# Editing a minibinder against a DUF302 protein

The binder covers a mixed surface on a DUF302 domain-containing protein from Gammaproteobacteria: a hydrophobic patch formed by strand and helix residues, next to a loop rich in aspartate and arginine. All structures and binding outcomes here are computed, and none has been tested by experiment.

Target: MSEGAAGTDATETGHAPAKPPLPAGDRTELTAARLRLLTEARRRIAIYQPTLSDDIYGSPAELAELRRLATAGRGAEIRLILHAPADALREGHRLVALAQRLPSMVLVRVPLEELDLAYASSYLLTDQGGYLFQPDARRADGRASLADRAAQAPLMQHFNDVWERSARATAWQPLDL

Starting binder: QRSFSSGFASKIMRKFVLKKFRAEVKKALEKGDRESAEDALRLARSNAMFLSDDERRELEAEAEEVLRRLQ

In silico complex, binder last:
Amino acid sequence: MSEGAAGTDATETGHAPAKPPLPAGDRTELTAARLRLLTEARRRIAIYQPTLSDDIYGSPAELAELRRLATAGRGAEIRLILHAPADALREGHRLVALAQRLPSMVLVRVPLEELDLAYASSYLLTDQGGYLFQPDARRADGRASLADRAAQAPLMQHFNDVWERSARATAWQPLDL
Amino acid sequence: QRSFSSGFASKIMRKFVLKKFRAEVKKALEKGDRESAEDALRLARSNAMFLSDDERRELEAEAEEVLRRLQ
Repeated sequence: MSEGAAGTDATETGHAPAKPPLPAGDRTELTAARLRLLTEARRRIAIYQPTLSDDIYGSPAELAELRRLATAGRGAEIRLILHAPADALREGHRLVALAQRLPSMVLVRVPLEELDLAYASSYLLTDQGGYLFQPDARRADGRASLADRAAQAPLMQHFNDVWERSARATAWQPLDL
Repeated sequence: QRSFSSGFASKIMRKFVLKKFRAEVKKALEKGDRESAEDALRLARSNAMFLSDDERRELEAEAEEVLRRLQ
């Protein structure tokens, strides 16, 4: 007998319930959650990241998953909205090289509108209904789930709205032209 | 007449946003820290997609009141 009857409630209707939250309350937990979400994603992810510091999306394990996603075949797509792509380039962020090598699969945009540039949160959304959400992108504190499409949906709507208003980030184009 | 502005499944994210807003307001008042009050205001504005219009306006008003008290 399990500790609680609640552990069996998902089987009553044939529904797959939203997955429980992953720990995401400090930097270590955020890093682990991010890697888990990248590992579970199959073809498409969306990343909203005002500032892309070197400790986010730059580890060997994270880059391996991002490369796997970008080369997954038909429908593969990594979309990034960044507020400061020039800073990531100046700091030598390793995601820049991936985007430069695979520009048709790793799409980077920067918001043009001041209201969009004032957005203070960051998030990662996966094609499996997963999310990692930091309400203040500057703080190592967030919420995550491997699958919760109802919670993901408002973030996905926000991402798509800003994406349509944003311009391609030319700062990451190769400069040897 | 409340409609589907935030939806049922948004309750989890709404609760999380409210918790973070309250933490910033508490920090601002306890430490006299205007930056935390400004952060609270940004949280309410940036995460309006998880809040009803009434809730967003209430949170913004609260953060603005805290800013007035700390100037």

The 71-residue binder meets this surface with helices 1 and 2. Edited positions belong to the binder, and the residues they contact belong to the target. Each mutant is made from the running best, initially the starting binder.

## K20I and D54E

K20 in helix 1 forms a salt bridge with D141, while D54 in helix 3 has no lasting contact. In the prediction, the variant binds about as strongly as the running best, so neither edit is kept. I20 packs against P135, R139 and D141, and E54 stays off the target. The added packing may offset the lost salt bridges, which include binder D39's to R139.

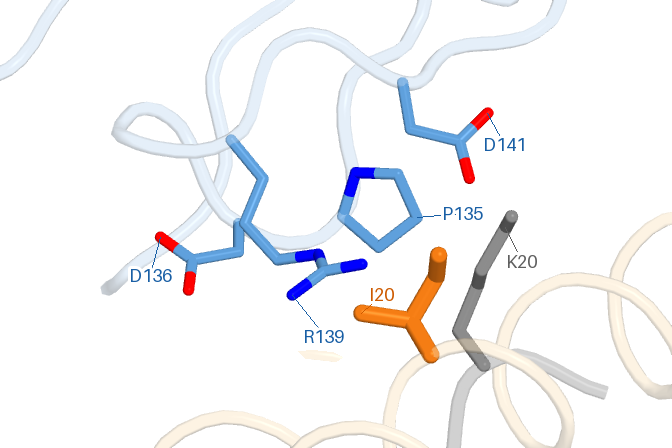
K20I beside target P135, D136, R139 and D141, with the old side chain gray, the new one orange and target residues blue. Each close-up shows one of several predicted models, with close polar atoms joined by dashes; the discussion ignores those that don't recur across predictions.

## A9W and R42S

A9 in helix 1 rests on A150, and R42 in helix 2 lies against A120, near the like-charged R138. There is reason to expect that the edits make binding much weaker, and both are dropped. W9 finds no stable contact, and S42 only grazes A118 and A120. Tryptophan may be too bulky and serine too short, but their effects cannot be separated.

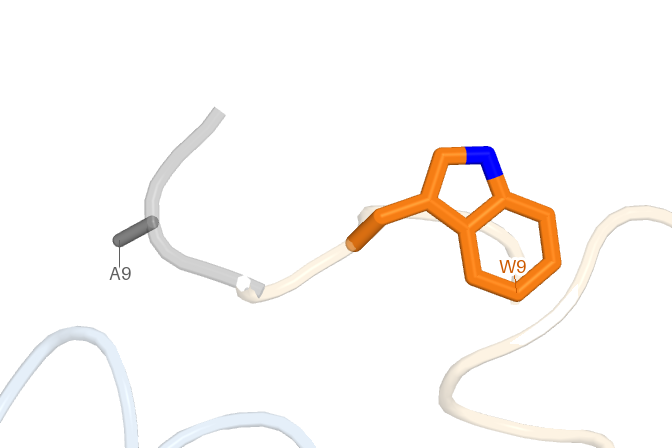
A9W, with no target residue near enough to be drawn.

## I12D and L43V

I12 in helix 1 packs against R143, and L43 in helix 2 against P135. The resulting design is predicted to be a tighter binder and becomes the running best. V43 touches both P135 and D136, while D12 just brushes R143. Binder R42 gains a hydrogen bond to the A118 backbone, and N47 reaches P135. The smaller valine may let helix 2 settle closer, and aspartate complements the nearby arginine, so either could contribute.

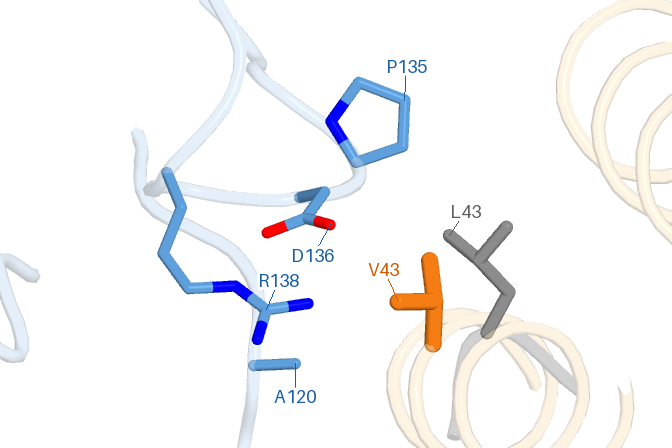
L43V with target A120, P135, D136 and R138.

## V43Y and N47Y

In helix 2, V43 touches P135 and D136, while N47 hydrogen-bonds to S121 and touches P135. As a result of these edits, predicted affinity falls sharply, and the mutant is discarded. The binder has no reliable placement, so new contacts cannot be assigned. Two large rings on adjacent helical turns probably overcrowd this face.

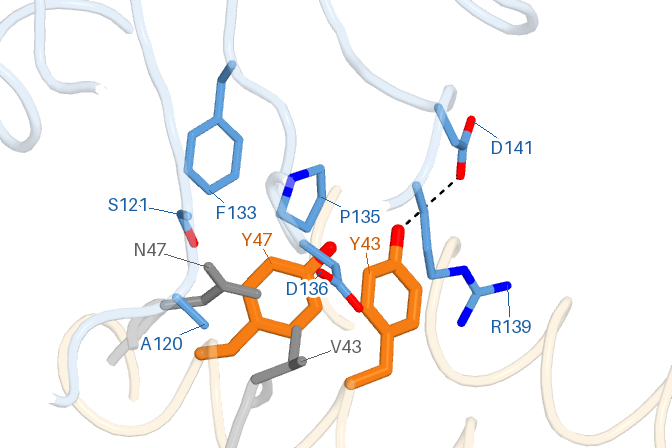
V43Y and N47Y with target residues including S121, F133, P135 and D136.

## F16E and R42Q

F16 in helix 1 lies against F133, P135, G142 and R143, and R42 hydrogen-bonds to the A118 backbone. Set against the running best, the variant has far inferior modelled binding and is not kept. The binder shifts, and E16 forms a salt bridge with R143. Since Q42 preserves the backbone bond, losing the ring's broad packing is the likelier cause.

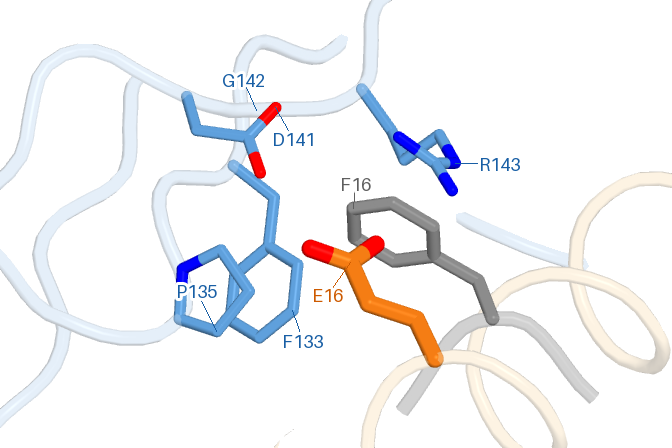
F16E with target F133, P135, D141, G142 and R143.

## A9G and S46Y

A9 now has no consistent contact. S46 in helix 2 sits against Y119 and A120 and hydrogen-bonds to the A120 backbone. The computed effect is strongly unfavorable for binding, and both edits are dropped. The binder shifts, G9 skims D148, A150 and A151, and Y46 lies on A118 and Y119. The backbone bonds from positions 42 and 46 disappear. Tyrosine may push helix 2 out of place, and glycine may destabilize helix 1.

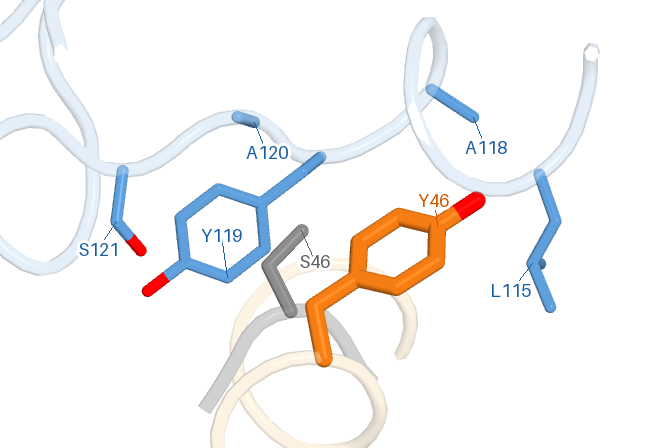
S46Y with target L115, A118, Y119, A120 and S121.

## F8P and D39R

F8 in helix 1 has no lasting contact. D39 in helix 2 pairs with R138 but sits near the like-charged D136. The variant is predicted to bind more strongly and becomes the running best. R39 forms a salt bridge with D136 and packs along R138 despite their shared charge, while P8 stays off the target. Relieving repulsion from D136 is a plausible reason, though proline could also help by shaping the start of helix 1.

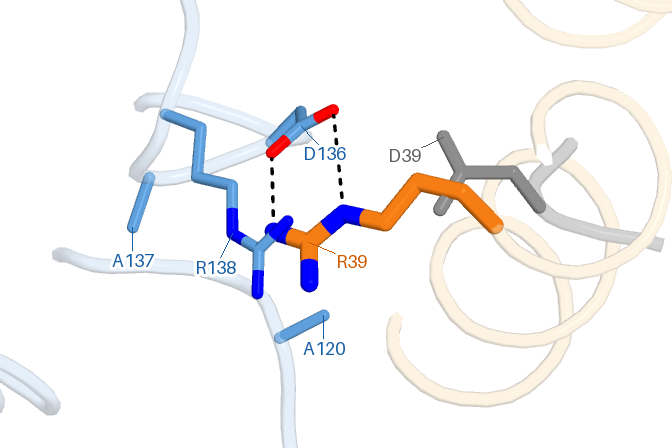
D39R with target A120, D136, A137 and R138.

## R42K and F50Y

R42 hydrogen-bonds to the A118 backbone, and F50 in helix 2 packs against F133, P154 and L155. The edits are expected to make binding weaker and are not kept. K42 touches A118 and A120 without that bond. Y50 retains the packing and adds a hydrogen bond to the A151 backbone, which may not repay the loss at 42 or the cost of placing a hydroxyl among nonpolar residues.

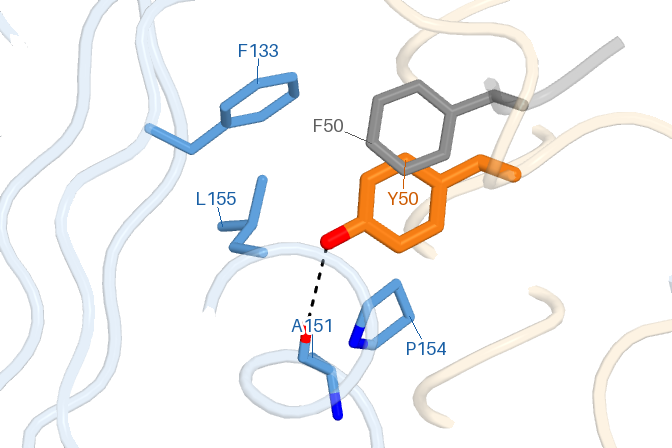
F50Y with target F133, A151, P154 and L155.

## M13D and M49L

M13 in helix 1 contacts Y131, F133 and R143, and M49 in helix 2 contacts Y119, P154, L155 and H158. The resulting design is modelled as a far looser binder and is discarded. It docks differently, with D13 paired to R139 and L49 on Y131, F133 and A151, hydrogen-bonding through backbone to R143. A charge probably suits the aromatic patch poorly, although leucine's part is unresolved.

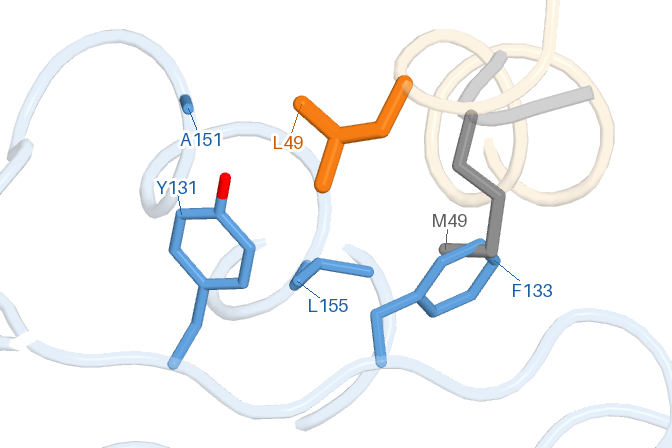
M49L with target Y131, F133, A151 and L155.

## E24Q and F50M

E24 in helix 1 forms a salt bridge with R139, and F50 covers F133, P154 and L155. With these edits, predicted affinity roughly holds, and the running best is unchanged. Q24 hydrogen-bonds to D136 and touches R139. The binder shifts, but M50 keeps the phenylalanine's partners, suggesting that another sizeable hydrophobic side chain can serve here.

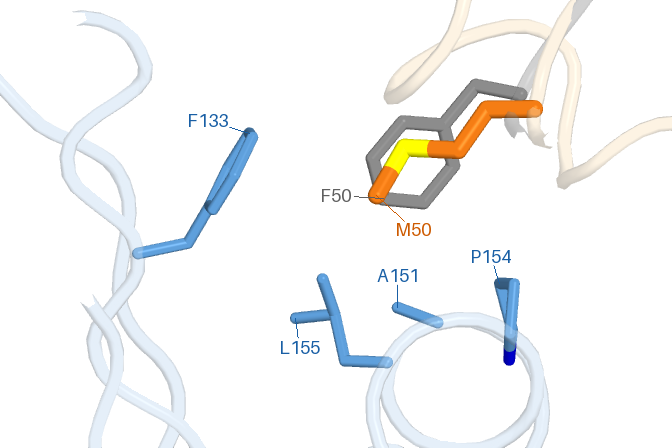
F50M with target F133, A151, P154 and L155.

## K20I and E24L

K20 and E24 form salt bridges with D141 and R139, respectively. Set against the running best, the variant has superior computed binding and takes its place. I20 packs against P135, R139 and D141, and L24 against D136. Binder D12 gains a salt bridge with R143. Nonpolar side chains seem to fit well against this charged loop. K20I made little difference alongside D54E, so the gain may depend on L24 or on the edits adopted since.

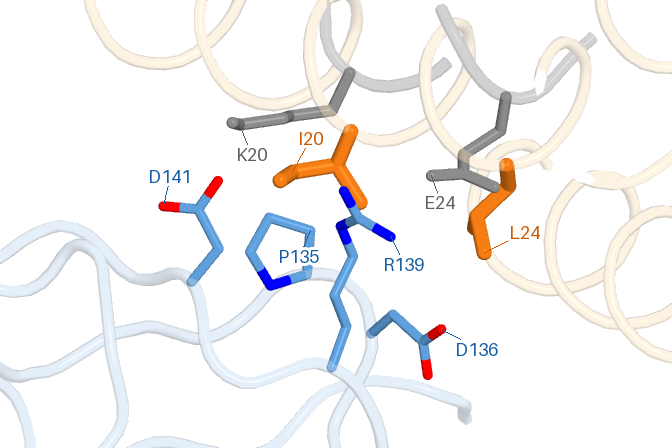
K20I and E24L with target P135, D136, R139 and D141.

## F4M and F16L

F4, in the binder's N-terminal loop, has no stable contact, while F16 packs against P135, D141, G142 and R143. The predicted effect is strongly unfavorable for binding, and neither edit stays. The binder adopts another pose, with L16 on P135, D136 and R139 and M4 unengaged. Leucine may be a poor substitute for the flat ring, though F4M could contribute.

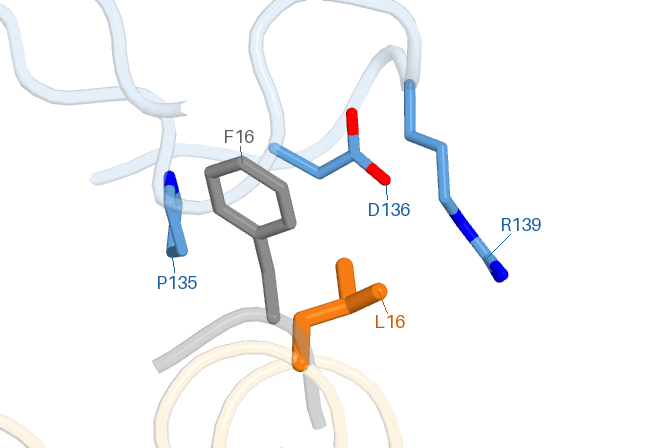
F16L with target P135, D136 and R139.

## F4Y and E35K

F4 lies off the target, and E35 in helix 2 forms a salt bridge with R138. The variant is predicted to bind far less strongly and is dropped. In a different pose, Y4 grazes P21 and K35 has no lasting partner. Lysine would turn attraction to R138 into repulsion, a plausible cause that is not isolated from F4Y.

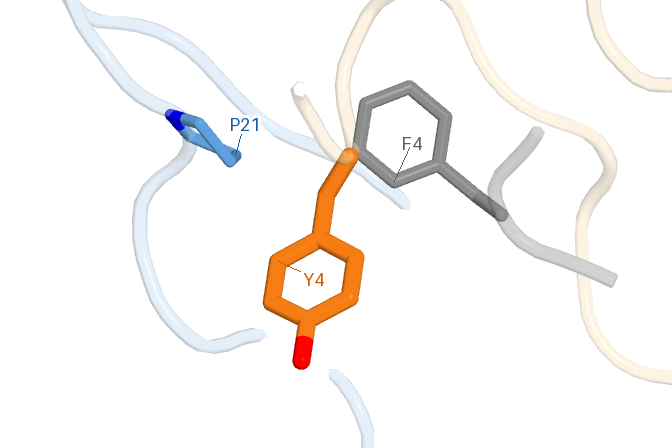
F4Y with target P21.

## F4Y and K19R

F4 has no regular partner, and K19 in helix 1 forms a salt bridge with D141. There is reason to expect much weaker binding, so the running best stands. The binder relocates, Y4 brushes P21 and R143, and R19 loses steady contact. Arginine preserves the charge, and the contacts do not explain so large a decline.

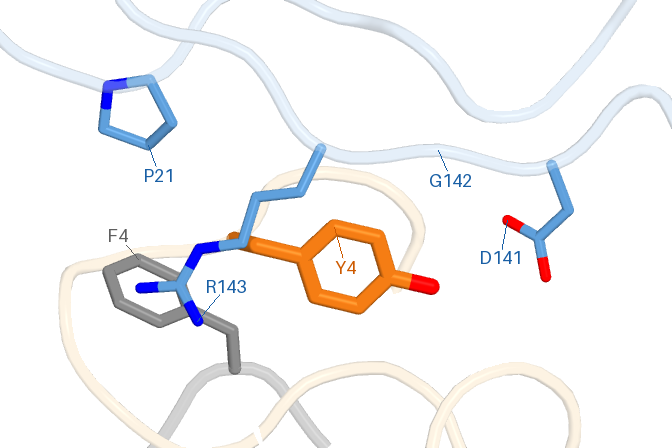
F4Y with target P21, D141, G142 and R143.

## F4Y and F16Y

F4 is clear of the target, while F16 rests on P135, D141, G142 and R143. The resulting design is predicted to be a looser binder and is not kept. Y4 stays unengaged. Y16 retains the packing and hydrogen-bonds to D141 and the G142 backbone, but binder R39 loses a hydrogen bond to the A120 backbone. The hydroxyl may disturb the fit, or F4Y may be costly, since every mutant carrying it fares worse.

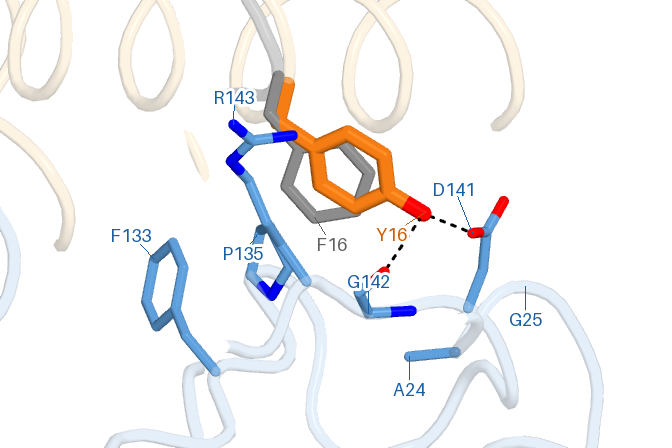
F16Y with target residues including F133, P135, D141, G142 and R143.

## The overall best design

The best design carries F8P, I12D, K20I, E24L, D39R and L43V. Its predicted binding is far better than that of the start, and its interface is modelled with confidence.

Final binder: QRSFSSGPASKDMRKFVLKIFRALVKKALEKGDRESAERALRVARSNAMFLSDDERRELEAEAEEVLRRLQ

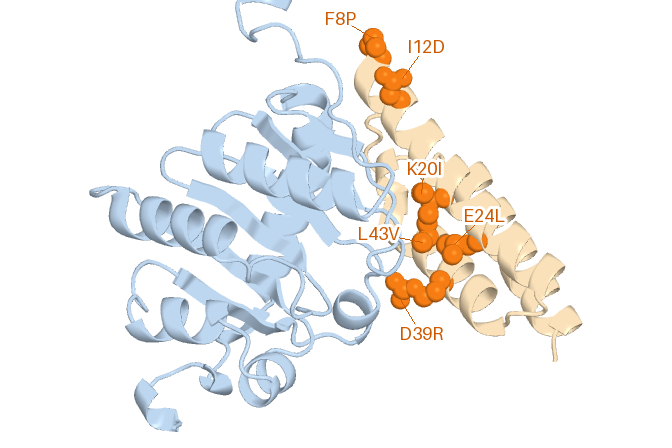
The final complex, with the target pale blue, the binder pale orange and side chains that differ from the start as orange spheres.

## What this target wants

The predictions favor hydrophobic cover over target Y131, F133, P154, L155 and H158, supplied by binder M13, V17, M49 and F50, with methionine apparently tolerated at 50. Against the target's charged loop, they favor phenylalanine at 16 and aliphatic side chains at 20, 24 and 43.

Around this core, they favor matched charges: binder D12 with R143, K19 with D141, E35 with R138 and R39 with D136. Binder R42 and S46 hydrogen-bond to the target backbone at A118 and A120, and the compact N47 bonds to S121.

Because the edits come in pairs, the warnings are tentative. The predictions disfavor bulky rings at 9, 43, 46 and 47, acids at 13 and 16, and a positive charge at 35. Tyrosine at 16 or 50 adds hydrogen bonds without a predicted gain for either mutant, and position 4 is best left as phenylalanine despite having no steady contact.